The binder covers a surface made mostly of loops, with stretches of strand and helix, where hydrophobic side chains lie among charged and polar ones. This surface belongs to a bacterial EndoU nuclease domain-containing protein from Lachnospiraceae.

Target: MQAQDFSPEGAGMSSGDLNWDKVVSKKGETRIDHVNRHSTPNPQRTTHGVFNGNPQDIINQAWKNKGNVVPIDDGMGGKIYNIPYKNAGYESGSINAGAKMDYITIIVVDGTNDVIAAFPSFGDYVK

Starting binder, a helical minibinder of 75 residues: MVEEIVEELYEQLRRKVEEVKSMEEFFDFLDEAQDEFIAEKKGLSPEELPEFQRLFAKVLYEIKRIFREIRRRRQ

Here is the predicted structure of the unmutated complex.
Amino acid sequence: MQAQDFSPEGAGMSSGDLNWDKVVSKKGETRIDHVNRHSTPNPQRTTHGVFNGNPQDIINQAWKNKGNVVPIDDGMGGKIYNIPYKNAGYESGSINAGAKMDYITIIVVDGTNDVIAAFPSFGDYVK
Amino acid sequence: MVEEIVEELYEQLRRKVEEVKSMEEFFDFLDEAQDEFIAEKKGLSPEELPEFQRLFAKVLYEIKRIFREIRRRRQ
């Protein structure tokens, strides 16, 4: 055992520790299931972003690497992070189908890492 | 005319959005609005669909604007 011990809490204090289990929709949908809707296109909707890859992997990577992104207070107990992520996804809904999305929007409960929603975006998800 | 259908949907959504208390509830609200949009499309002719879709997109834009105003009032 060396004088410099590796601490797992140091890794857990990084920005990569989103909580996926705290928020459940009225219909009982988990946050993992909610974001996984964005793994397939849905042209029946007006808007529906689709991740270019595994949603949870992309979201966790964006969160870990968010750097100095300043969150937006949603006014209802949440924080909105618009995180640059090249080629994050594309629009599959009817109103702007095919448009390239280079951001990931992550919304958490204020003061926590509890995921409310996450999806590819144009980086302007604001009030 | 599709305008009357869209106006009824707007009035319902406008009233419901006032009751939304969190972003999580807002995403549930938007899912419900899209479900209504899809259901109403089933009763329309192919000739009516483009106008209905365009009008409903405007309704959603206005509802999102109202929701932003609700959030502003709470800050």

Every structure and change in binding here is computed, not measured. Each mutant is built on the current lead, the best design so far, and compared with it. Replacements are always in the binder.

## Mutant 1

Is E24L likely to gain or lose affinity for the target?

Prediction: likely to gain. In helix 2, E24 lies against target V23 and I116; leucine keeps these neighbours and adds target S25. A hydrocarbon side chain probably suits this greasy patch better than a carboxylate. E24L is carried forward.

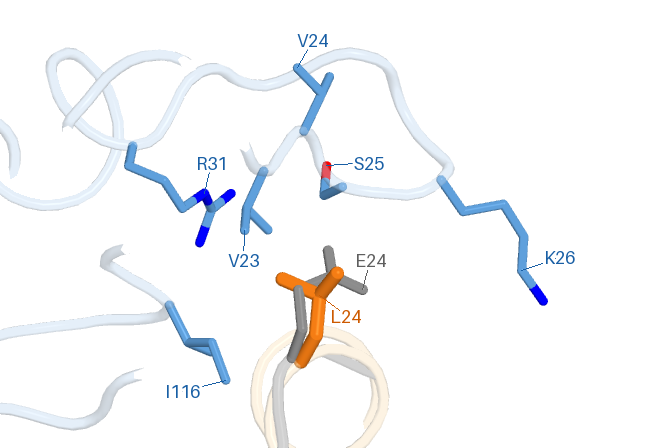
E24L near target V23, S25 and I116, with the old side chain gray, the new one orange and target residues blue. Only one of the repeated predictions is pictured each time, with dashes for its possible hydrogen bonds; some don't hold up in repeat predictions, and the text doesn't count them.

## Mutant 2

Do K21E, S22Q and Q53F together favour binding or disfavour it?

Prediction: they strongly disfavour it. Loop residues K21 and S22 only graze target M76, as Q53 in helix 3 does target S94 and I95. The mutant cannot be placed reliably, and such light contacts do not explain why.

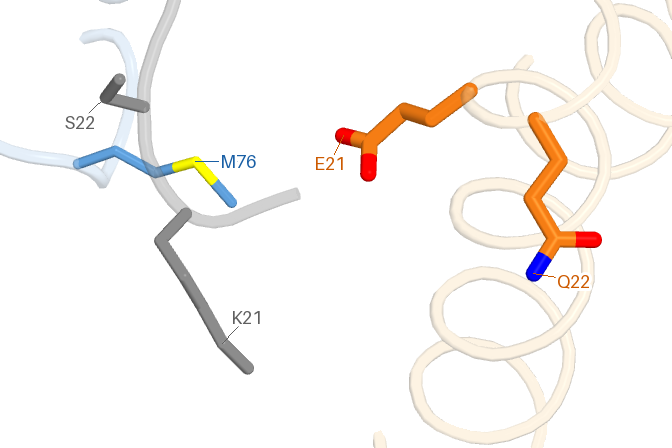
S22Q and K21E near target M76, with the mutant laid onto the earlier design's pose.

## Mutant 3

Does F67W retain less affinity than the current lead?

Prediction: yes, it retains less. Both rings rest against target M76 from helix 3, but target K127 trades binder R68 for M23 and F26. The larger indole may disturb the local fit.

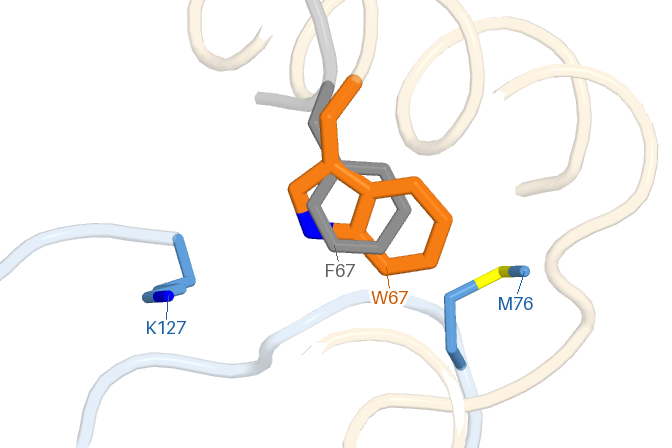
F67W with target M76 and K127.

## Mutant 4

Does the mutant with M23W, D31E and I70L lose affinity?

Prediction: yes, a great deal. In the lead, M23 nestles against target D74, I107 and Y125, D31 forms salt bridges with target R37 and R45, and I70 brushes target M76. No dependable complex emerges. Extra bulk at 23 or a longer acid at 31 could be responsible, but neither is isolated.

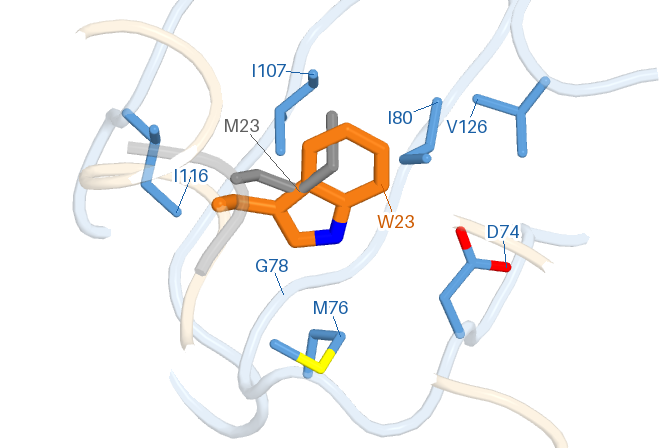
M23W among target D74, M76, I80, I107 and I116.

## Mutant 5

Is I70E likely to gain or lose affinity?

Prediction: likely neither, and the lead stands. I70 in helix 3 only skims target M76, and glutamate finds no lasting partner. The position appears peripheral.

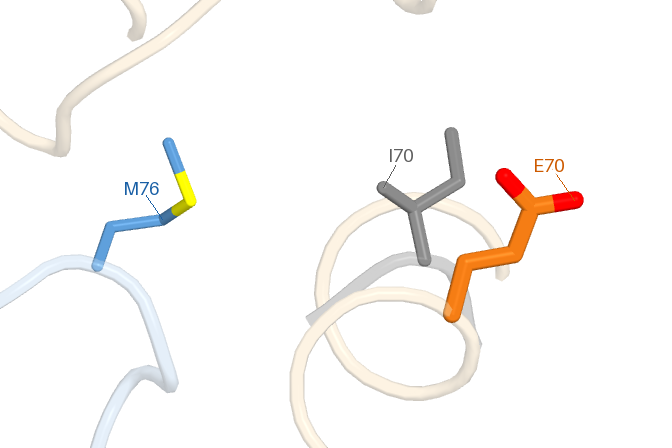
I70E beside target M76.

## Mutant 6

Does M23I favour binding or disfavour it?

Prediction: it disfavours it. Isoleucine keeps target D74 and I107 but exchanges target Y125 for I116. Methionine's flexible, unbranched chain may fit this site better.

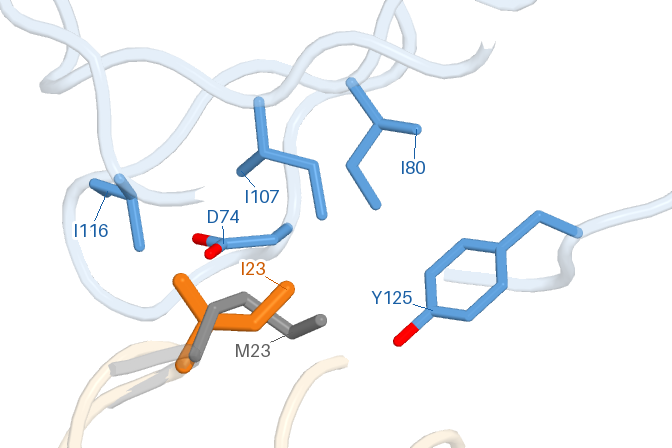
M23I among target D74, I107, I116 and Y125.

## Mutant 7

Does R71D retain less affinity than the current lead?

Prediction: yes, it retains less. From helix 3, R71 hydrogen-bonds to the backbone of target D74 and V126. Aspartate lies against target G75 and M76 without those bonds. It is shorter, cannot donate as arginine does, and may be repelled by target D73 and D74.

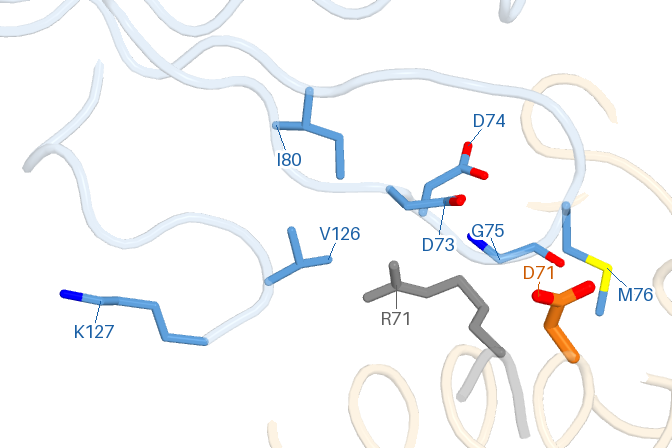
R71D near target D73, D74, G75, M76 and V126.

## Mutant 8

Does F37Y lose affinity?

Prediction: no, it gains substantially. F37 in helix 2 leans on target T46, whereas tyrosine lightly meets target Q44, T46 and S94, and binder L60 settles against target T46. A hydroxyl may suit these polar surroundings, though the contacts hardly explain so large an effect. F37Y joins the lead.

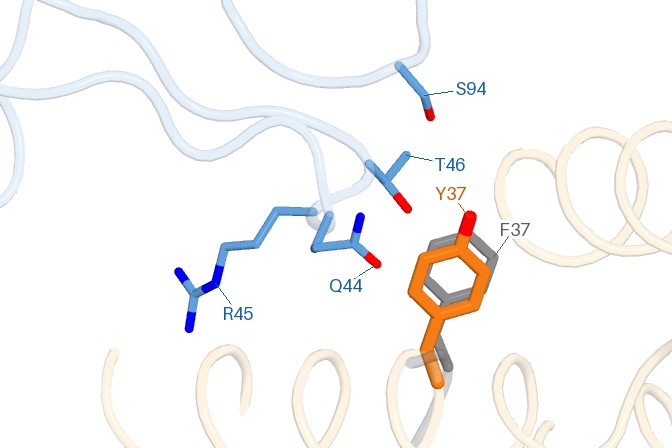
F37Y with target Q44, R45, T46 and S94.

## Mutant 9

Are M23F, F56L and A57V together likely to gain or lose affinity?

Prediction: likely to lose heavily. F23 lies along target M76, G77, G78 and I116, away from methionine's partners, and binder L24 loses target S25 and I116. In helix 3, position 56 gives up its light touch on target T46, and 57 loosens against target I95. The binder seems to shift, with no single replacement clearly to blame.

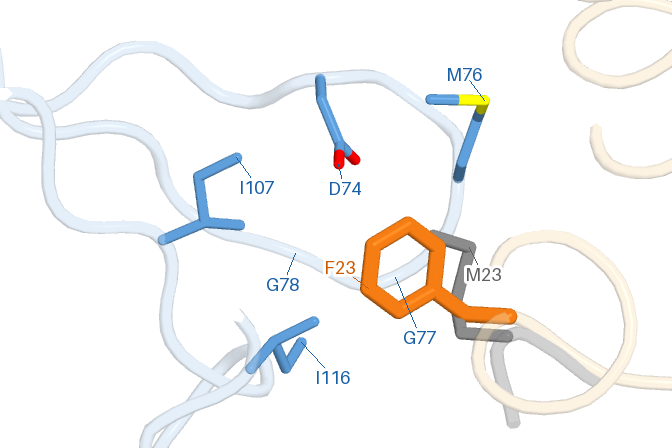
M23F near target M76, G77, G78 and I116, with the old binder laid onto the new pose.

## Mutant 10

Does Q75H favour binding or disfavour it?

Prediction: neither, it seems, so the lead stays. Terminal Q75 hydrogen-bonds to the backbone of target D73 and touches target G75, while histidine holds no stable contact. These interactions appear dispensable.

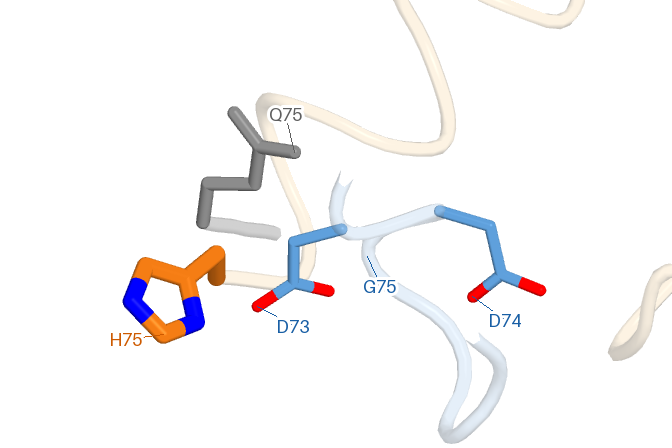
Q75H near target D73, D74 and G75.

## Mutant 11

Does the mutant with V20L, Q53F and A57Q retain less affinity than the current lead?

Prediction: yes, far less. In the lead, V20 grazes target M76, Q53 grazes target S94, and A57 sits against target I95. The mutant's placement is uncertain. Q53F also appears in mutant 2, making it suspect, though it is never tested alone.

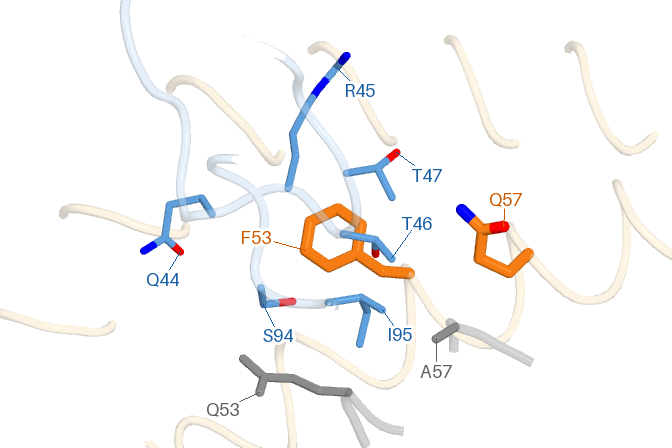
A57Q and Q53F near target T46, S94 and I95, with the mutant laid onto the earlier design's pose.

## Mutant 12

Does the mutant with E32Q, R68Y and R74S lose affinity?

Prediction: yes, severely. Position 32 loses its salt bridge to target K27, and 74 its contact with target M76. Position 68 leaves target K127 for D74, I80, Y125 and V126, hydrogen-bonding to Y125, which binder F27 no longer meets. The new contacts apparently cannot offset the losses.

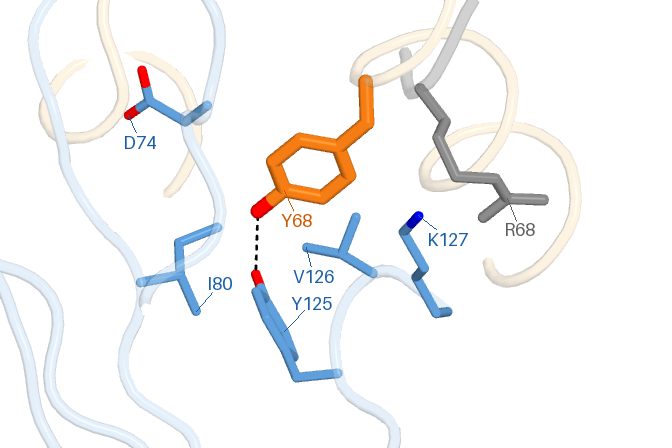
R68Y among target D74, I80, Y125, V126 and K127.

## Mutant 13

Are V20A, L30I and Q53E together likely to gain or lose affinity?

Prediction: likely to gain. Position 20 still brushes target M76, 30 stays near target R45 but leaves Y125, and 53 drifts from target S94. Binder I38 gains target R45, and binder D31 no longer crowds the like charge of target E29. These indirect changes may help, but no replacement can be credited alone. All three are kept.

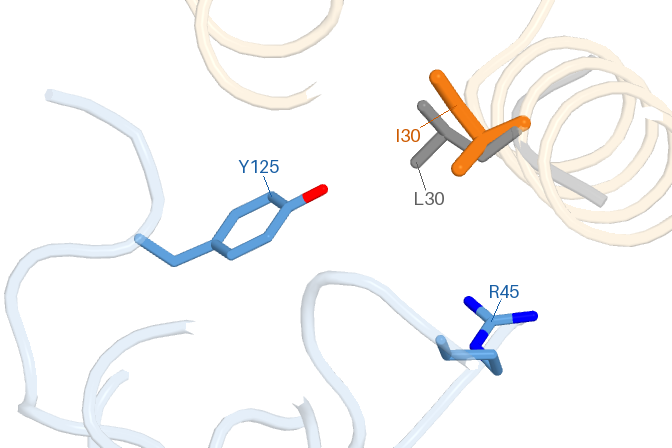
L30I with target R45 and Y125.

## Mutant 14

Does F27E favour binding or disfavour it?

Prediction: it disfavours it. F27 in helix 2 fits against target I107, A117, F119 and Y125; glutamate offers only a hydrogen bond to Y125. Putting a charge in this hydrophobic site is probably costly.

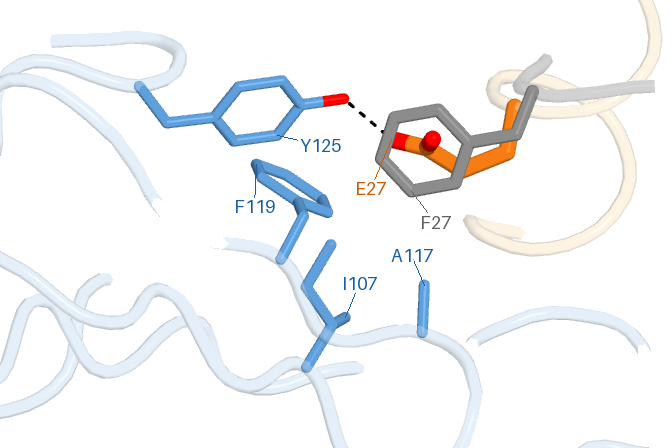
F27E among target I107, A117, F119 and Y125.

## Mutant 15

Does the mutant with K21I, Y37L and Q75K retain less affinity than the current lead?

Prediction: yes, much less, and no trustworthy arrangement is found. In the lead, K21 skims target M76, Y37 lightly borders target Q44, R45, T46 and S94, and Q75 bonds to the target D73 backbone. Given mutant 8, removing tyrosine is a plausible but unproven cause.

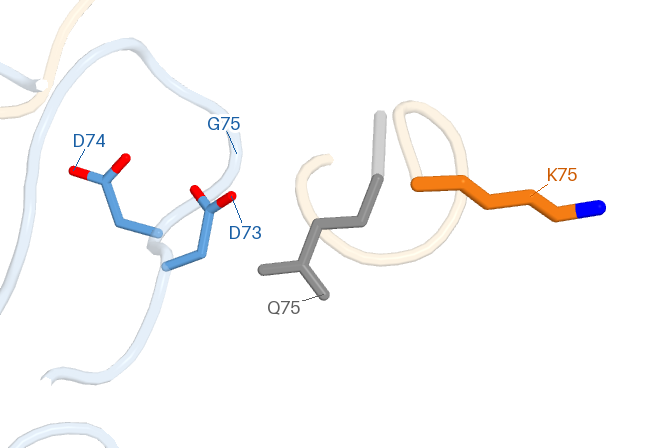
Q75K near target D73, D74 and G75.

## Mutant 16

Does the mutant with F27L, A57V and F67H lose affinity?

Prediction: no, it gains. L27 touches its hydrophobic site more lightly than phenylalanine but stays nonpolar. V57 adds target T46 to I95. H67 leaves target M76, now met by binder F26, to hydrogen-bond with the target D74 backbone and rest against target V126. The credit is shared, and A57V's presence in mutant 9 suggests that context matters. All three are kept.

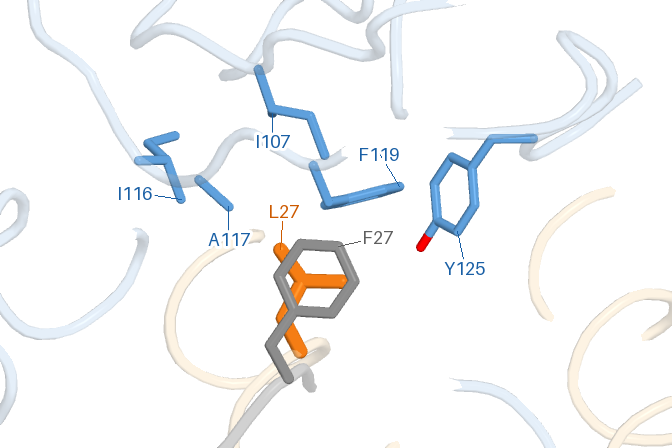
F27L among target I107, I116, A117, F119 and Y125.

## What the target asks for

Mutant 16 is the best design overall, predicted to bind far better than the start. It carries V20A, E24L, F27L, L30I, F37Y, Q53E, A57V and F67H.

Final binder: MVEEIVEELYEQLRRKVEEAKSMLEFLDFIDEAQDEYIAEKKGLSPEELPEFERLFVKVLYEIKRIHREIRRRRQ

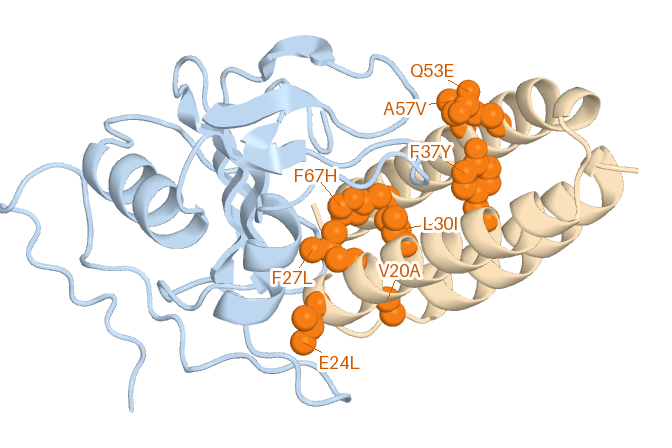
The final complex, with the target pale blue, the binder pale orange and side chains that differ from the start as orange spheres.

The predictions favour nonpolar binder residues against the patch around target V23, I107, I116 and Y125: methionine at 23, leucine at 24, and leucine or phenylalanine at 27. Around target Q44, R45 and T46, they favour tyrosine at 37. The final model also uses binder D31 for salt bridges, Q34 and K41 for hydrogen bonds, and I38, F56 and V57 for packing, though their individual worth is untested.

Along the target loop from D73 to M76, the predictions favour hydrogen-bond donors, notably binder R71 and perhaps H67, while binder positions 70 and 75 seem tolerant. They argue against acids at 27 and 71, tryptophan at 67 and isoleucine at 23, and less certainly against aromatic rings at 23 and 53.